# Editing a minibinder against a Nitrospina nucleotidyltransferase

The binder covers a mostly helical surface on a nucleotidyltransferase from Nitrospina, where exposed aromatic side chains lie among polar and charged ones. All structures and binding effects here are model predictions, and experiments might show otherwise.

Target sequence: MEELPPLNVLLTHLEWNLKRMAEMESQARTEYFRNAALQRYGFTFDSAVRCIRARARENHESCESPEECLRLANERGWLPQDADWSELLESYRKMKPDALAQHGDVIFDKLKEYHTVFATLYTRLAQQG

Starting minibinder, 63 residues: SVREEALRYAVEAQIEFLRKFYGLDDDGDEDDSEKIAEIIMYNLSNLSPEERKIVVEYLKEHL

Backbone model:
Amino acid sequence: MEELPPLNVLLTHLEWNLKRMAEMESQARTEYFRNAALQRYGFTFDSAVRCIRARARENHESCESPEECLRLANERGWLPQDADWSELLESYRKMKPDALAQHGDVIFDKLKEYHTVFATLYTRLAQQG
Amino acid sequence: SVREEALRYAVEAQIEFLRKFYGLDDDGDEDDSEKIAEIIMYNLSNLSPEERKIVVEYLKEHL
């Protein structure tokens, strides 16, 4: 079982990652900035899953894998209605240099949608205290 | 503070992610550590001078 800091620390971390992702929306579409944005997506995904895991533990529930945590978050209404959480996971699994060389442009073009999903998660978890 | 604790956690989390992203183990060499540190400093830009010191100290301790 993963040791986690308190949820308020994790939420602060998630908020920070969301801001870093959003900063990349206005950047030039170069390979350099695309790779930076994709790495920030990876950081944000990790941060979001840890927030879900921590909130589940407060509710006496558990999720071990990212898939389990995203499914639980969807079932609990923490994600936007109609969020494609399996796509979030599929894109995250491609966070390595060779996969991004092939799939990075497609994932990059979806980062705004992914940001919205995790921003909603942040808001809903922050409101439920 | 919560912000300082979140910052230290962010550095730790980014080290873990980048090691996995590049296929590195815990005993990577000095060149790998410097590359990871540069990426993290870039991703944590816009820190106050005090926050920057926290990040630099943490990187020295864990890389």

The binder's first helix makes most of the contacts. Its early turns lie against target Val9, His13 and Trp16, its middle meets target Phe43 and Arg50, and its far end reaches target Met95 through Leu100. The second helix and the following loop add contacts around target Arg40 and Trp16. Each round edits the running best, initially the starting design, and is compared with it.

## Round 1: A10P/F17L

All told, the A10P/F17L variant is predicted to bind the target far more weakly. Binder Ala10 originally packs against target His13 and Trp16, and binder Phe17 against target Gly42, Phe43 and Met95. The variant cannot be placed reliably, so its contacts are unknown. Proline lacks the backbone hydrogen that a helix needs and may disrupt the first helix, though the smaller leucine could also contribute.

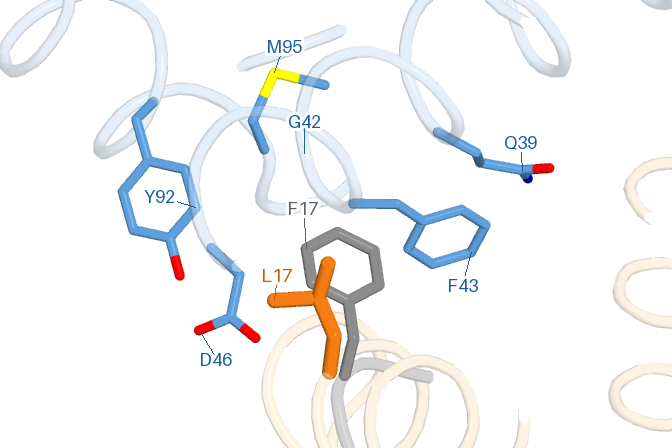
F17L near target Gly42, Phe43 and Met95, with the old side chain gray, the new one orange and target residues blue. The close-ups each come from a single predicted structure, whose polar contacts are dashed; the text counts only contacts that most of the models share.

## Round 2: A10T/F17I

Given A10T/F17I, the model expects diminished binding. Binder Thr10 hydrogen-bonds to target His13 but gives up Trp16. Binder Ile17 touches target Phe43 and Asp46 but leaves Gly42 and Met95, while binder Phe21 loses target Pro97. The new hydrogen bond apparently cannot repay the lost packing.

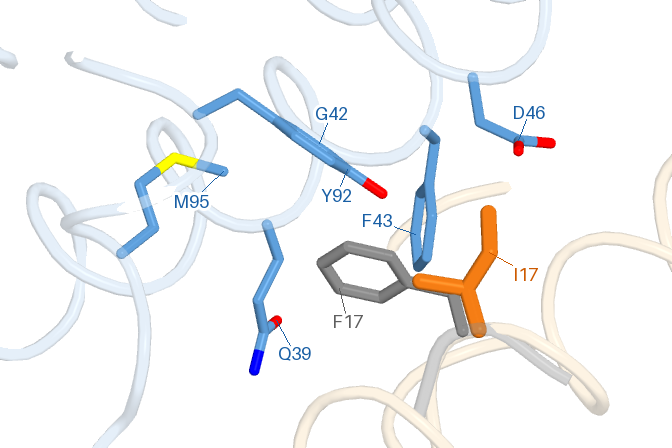
F17I with target Gly42, Phe43, Asp46 and Met95.

## Round 3: F17V

The predicted interaction of the F17V variant loses strength against the running best. Like isoleucine, binder Val17 contacts target Phe43 and Asp46 without reaching Gly42 or Met95. Binder Phe21 shifts to target Tyr92, away from Lys96, Pro97 and Leu100. This lone edit suggests that a large ring at position 17 both fills its own site and steadies the next helical turn.

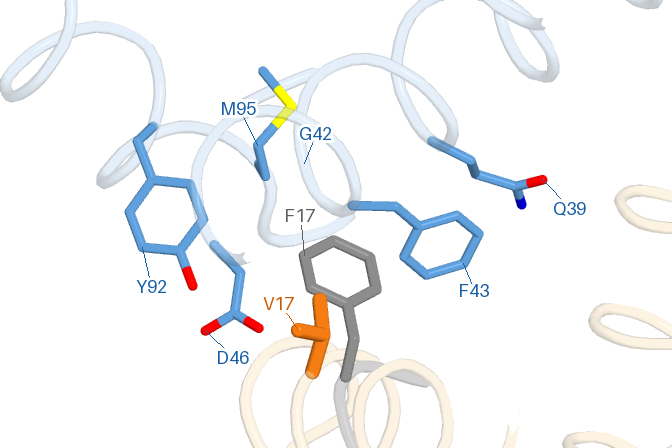
F17V with target Gly42, Phe43, Asp46 and Met95.

## Round 4: L18V

Overall, the L18V variant is predicted to bind more weakly. Binder Val18 still packs against target Phe43, but binder Phe17 loses target Met95. Binder Tyr42 gains contact with target Ala36 and a backbone hydrogen bond to Arg40, without rescuing the design. Valine is shorter than leucine and less suited to helices, which may unsettle the local fit.

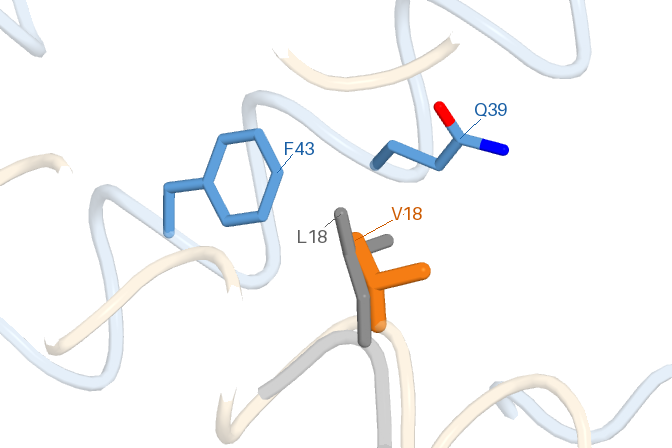
L18V beside target Gln39 and Phe43.

## Round 5: E34A

With E34A, the model expects essentially unaltered binding. Position 34, in the binder's second helix, has no lasting target contact with either side chain, which probably explains the tolerance. Elsewhere, binder Arg3 and Ala6 replace Leu44 against target Trp16, to no net benefit. The starting design remains the running best.

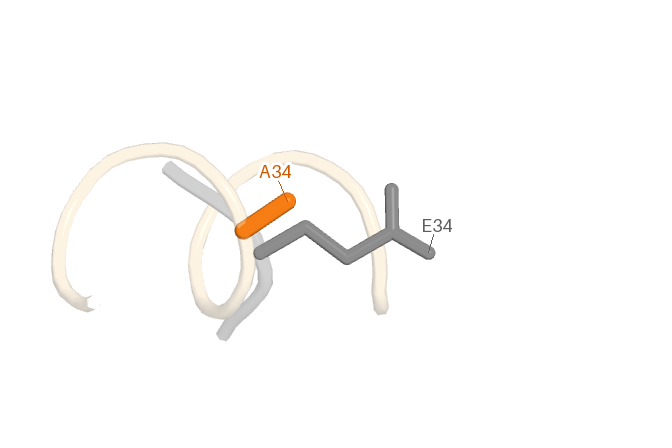
E34A, with no target residue near enough to draw.

## Round 6: A10G/L18W

The modelled interaction of the A10G/L18W variant is weaker than that of the running best. Binder Gly10 only grazes target His13 and leaves Trp16. Binder Trp18 adds target Gln39 to its Phe43 contact, but hydrogen bonds from binder Tyr22 to target Gln39 and from binder Asn43 to target Arg40 disappear. Glycine may loosen the helix, tryptophan may crowd its neighbors, or both.

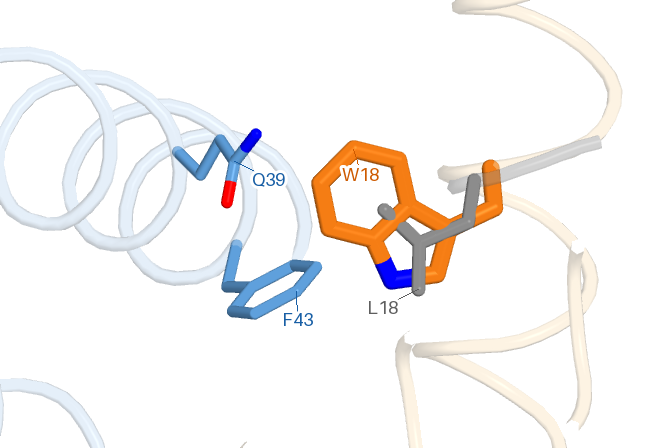
L18W beside target Gln39 and Phe43.

## Round 7: A37S/N46D

All told, the A37S/N46D variant is predicted to bind about as well as the running best. Binder position 37 stays out of steady contact. In the binder's loop, Asn46 only brushes target Arg20 and Glu23, whereas Asp46 forms a salt bridge with Arg20 and sits near the similarly charged Glu23. Attraction and repulsion may cancel, and neither edit is kept.

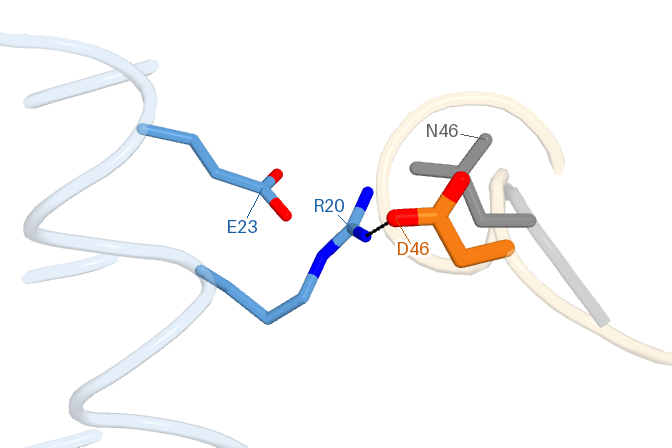
N46D with target Arg20 and Glu23.

## Round 8: L7Y/A10R

Given L7Y/A10R, the model expects greatly diminished binding. Binder Leu7 and Ala10 both rest against target Trp16 beforehand, and no trustworthy arrangement emerges afterward. Larger side chains plausibly prevent the helix from lying close to the target, although either edit could be responsible.

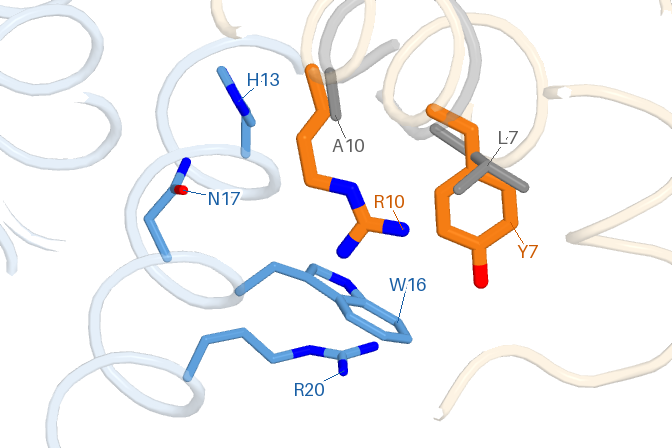
A10R and L7Y near target His13, Trp16, Asn17 and Arg20.

## Round 9: Y9F/A13E

The computed interaction of the Y9F/A13E variant falls in strength. Without tyrosine's hydroxyl, binder Phe9 cannot hydrogen-bond to target Arg50. It also trades target Leu10 and His13 for Leu4. Binder Glu13, replacing an alanine that hardly reaches the target, forms a salt bridge with target Arg50 while binder Glu16 loses its own. Glu13 also approaches the negative target Asp46, so repulsion may add to the cost.

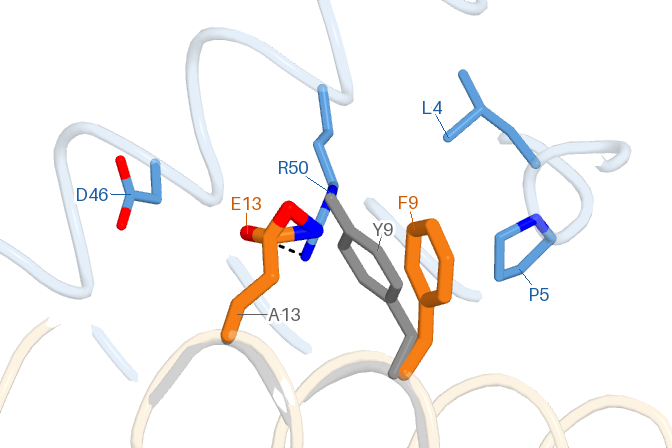
Y9F and A13E near target Leu4, Pro5, Asp46 and Arg50, with the old binder laid onto the new pose.

## Round 10: E16M

On balance, the E16M variant is predicted to bind no differently. Binder Glu16 forms a salt bridge with target Arg50, which Met16 merely skims. The bridge seems to contribute little, as is common for charge pairs that compete with water. The edit is not kept.

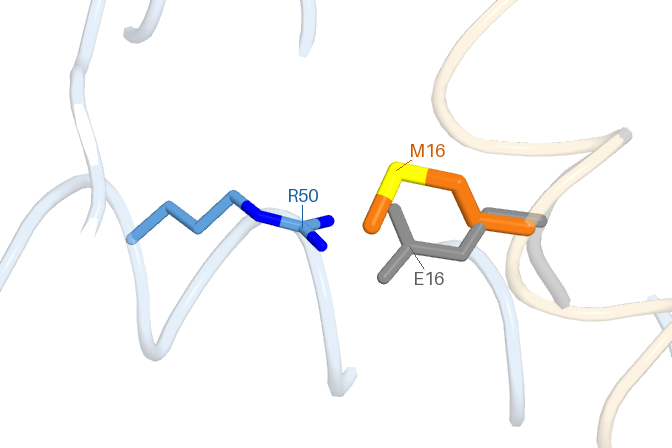
E16M beside target Arg50.

## Round 11: A13R

Given A13R, the model expects improved binding. Binder Ala13 scarcely meets target His13 and Arg50, but the long arginine packs against both. Binder Phe21 also gains target Gln39. The added packing may outweigh the adjacent positive charges, the lost salt bridge from binder Glu16 and the lost contact between binder Tyr22 and target Pro97. This variant becomes the running best.

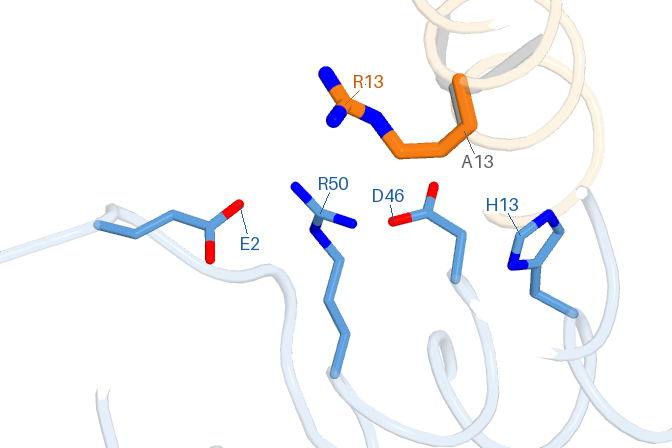
A13R with target Glu2, His13, Asp46 and Arg50.

## Round 12: R13H/N43Y

The predicted interaction of the R13H/N43Y variant loses a great deal of strength. The binder's new histidine keeps target Arg50 but misses target His13, which binder Tyr9 also loses. Binder Tyr43 finds no stable contact, whereas Asn43 hydrogen-bonded to target Arg40. Binder Phe21 slips off target Lys96 and Pro97. The shorter reach and the missing hydrogen bond could both matter.

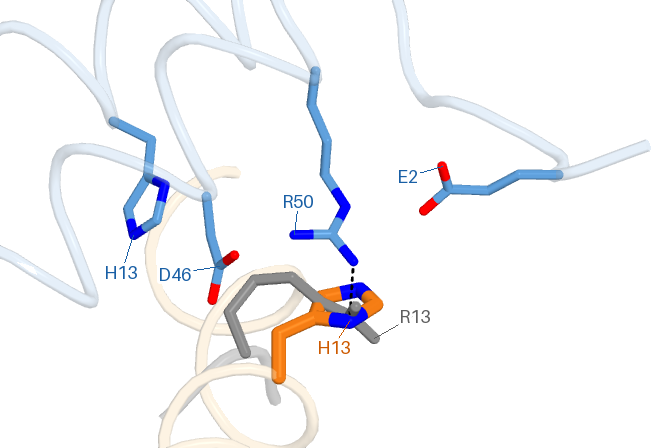
R13H with target Glu2, His13, Asp46 and Arg50.

## Round 13: F17W/S45P

All told, the F17W/S45P variant is predicted to bind more strongly. Binder Trp17 keeps phenylalanine's contacts with target Gly42, Phe43 and Met95, adds Asp46 and Tyr92, and hydrogen-bonds to Tyr92. Binder Pro45 packs against target Trp16, where serine made no lasting contact. Binder Ala6 and Leu7 also settle onto that ring, though Ala6 and Arg13 leave target His13.

Tryptophan offers a broad face and a hydrogen-bond donor, while proline suits loops and packs well on aromatic rings. Either could explain the gain, and both are carried forward.

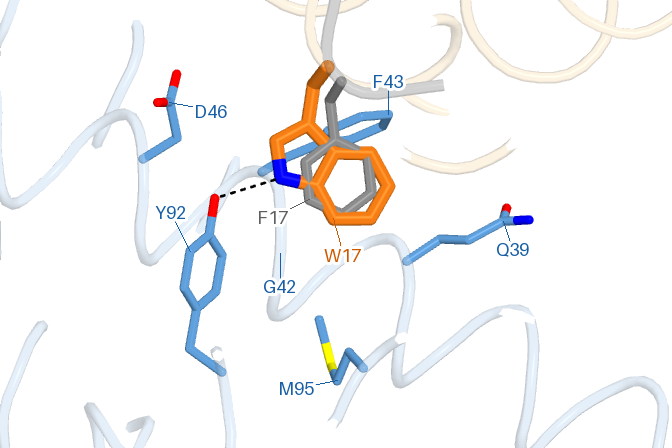
F17W with target Gly42, Phe43, Asp46, Tyr92 and Met95.

## Round 14: E5K/I39F

With E5K/I39F, the model expects diminished binding. Binder Lys5 packs against target Val9 as glutamate did. Binder Phe39 keeps isoleucine's contacts with target Gln39 and Phe43 and adds Ala36. Binder Arg13 even gains a salt bridge with target Asp46. These contacts do not explain the decline.

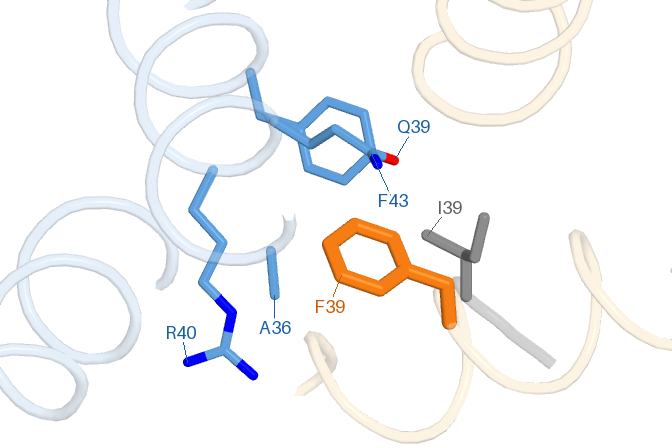
I39F with target Ala36, Gln39, Arg40 and Phe43.

## Round 15: A6I/A10G

The modelled interaction of the A6I/A10G variant is far weaker than that of the running best. Binder Ile6 keeps target Thr12 and Trp16 and adds packing and a backbone hydrogen bond with His13, which binder Gly10 now hardly touches. Binder Val2 and Glu5 lose target Val9, and Val2 also loses Asn8. Added bulk at position 6 and flexibility at position 10 may together lift the start of the helix.

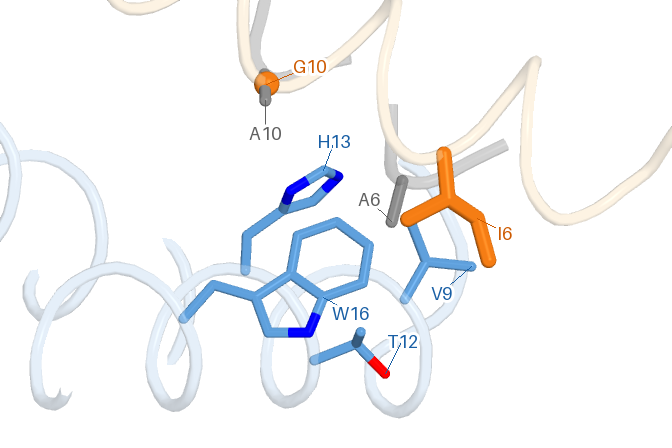
A6I and A10G near target Val9, Thr12, His13 and Trp16.

## Round 16: Q14M/Y42A

Taken together, Q14M/Y42A gives a variant predicted to bind more strongly. Binder Met14 drops glutamine's hydrogen bond to target His13 but keeps packing against Phe43. Binder position 42 only brushes target Arg20 and Arg40, before and after. Binder Arg13 regains target His13, while binder Leu44 loses a backbone hydrogen bond to target Arg20.

Nonpolar methionine may suit the Phe43 ring better, but its effect cannot be separated from the removal of tyrosine. Both edits enter the running best.

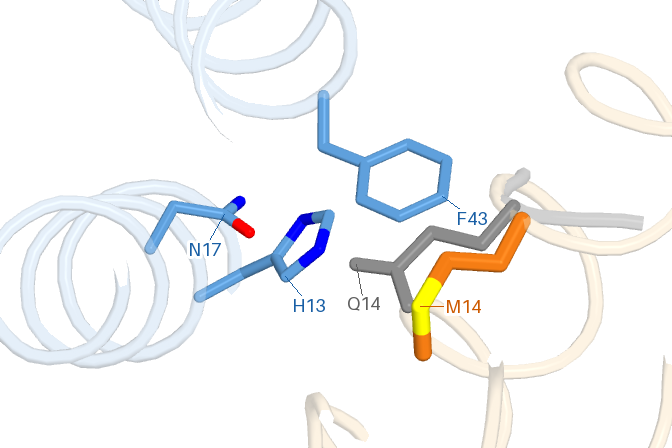
Q14M with target His13, Asn17 and Phe43.

## Round 17: K20E/Y22R

Given K20E/Y22R, the model expects reduced binding. Binder position 20 has no steady contact with either charge. Binder Tyr22 by now only grazes target Gln39, and Arg22 does likewise while brushing Leu100. The cost may be indirect, since binder Phe21 exchanges target Pro97 for Tyr92 and binder Asn43 loses its hydrogen bond to target Arg40.

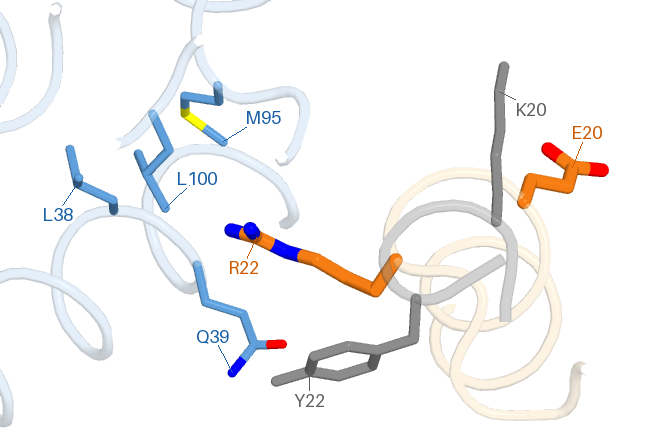
Y22R and K20E, with target Leu38, Gln39, Met95 and Leu100.

## Round 18: E16A/D31E

The predicted interaction of the E16A/D31E variant roughly keeps the strength of the running best. Neither binder position holds a target contact before or after, which fits the earlier tolerance of methionine at position 16. Binder Trp17 loses target Asp46 without evident cost. Neither edit is kept.

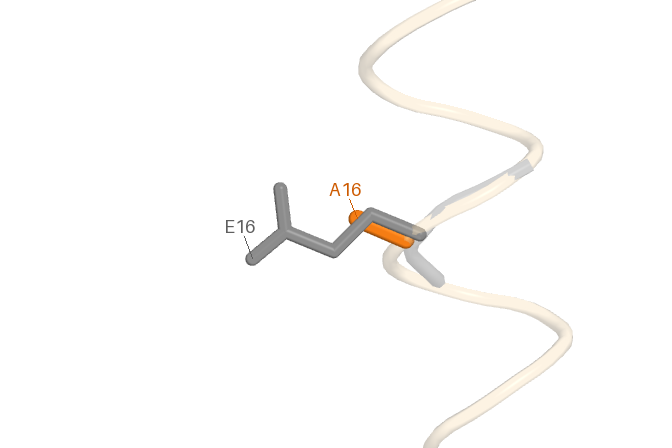
E16A, with no target residue near enough to draw.

## The resulting design

The best design overall comes from round 16 and carries A13R/Q14M/F17W/Y42A/S45P. It is predicted to bind far more strongly than the starting design, and its interface is modelled with confidence.

Final sequence: SVREEALRYAVERMIEWLRKFYGLDDDGDEDDSEKIAEIIMANLPNLSPEERKIVVEYLKEHL

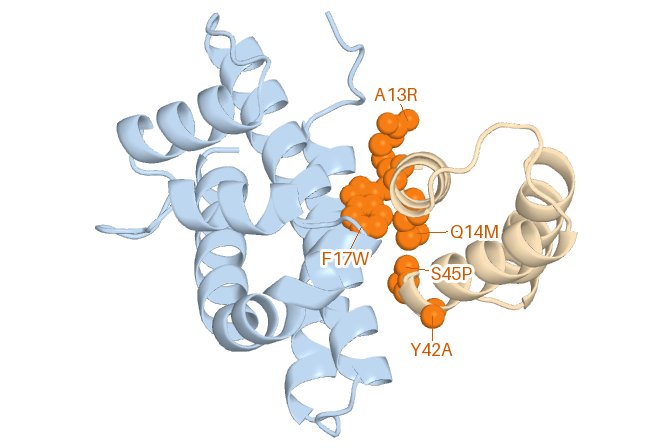
The final complex, with the target pale blue, the binder pale orange and side chains that differ from the start as orange spheres.

## What this target wants from a binder

The predictions favor a closely seated first helix with a large aromatic at binder position 17. There, tryptophan spans target Gly42, Phe43 and Met95 and hydrogen-bonds to Tyr92. Binder Phe21 covers target Met95, Lys96, Pro97 and Leu100, while nonpolar Met14, Leu18 and Ile39 gather around target Phe43.

Near target Trp16, they favor small alanines at binder positions 6 and 10, supported by Leu7 and the loop's Pro45. Binder position 13 suits a long arginine reaching target His13 and Arg50. Binder Tyr9 and Asn43 supply hydrogen bonds worth preserving, to target Arg50 and Arg40 respectively.

The predictions disfavor smaller aliphatic residues at binder position 17 and valine at 18. Every variant replacing Ala10 also fares worse, although each carries a second edit. Peripheral salt bridges appear to offer little, and an extra contact is a poor trade if it disturbs the packing along the first helix.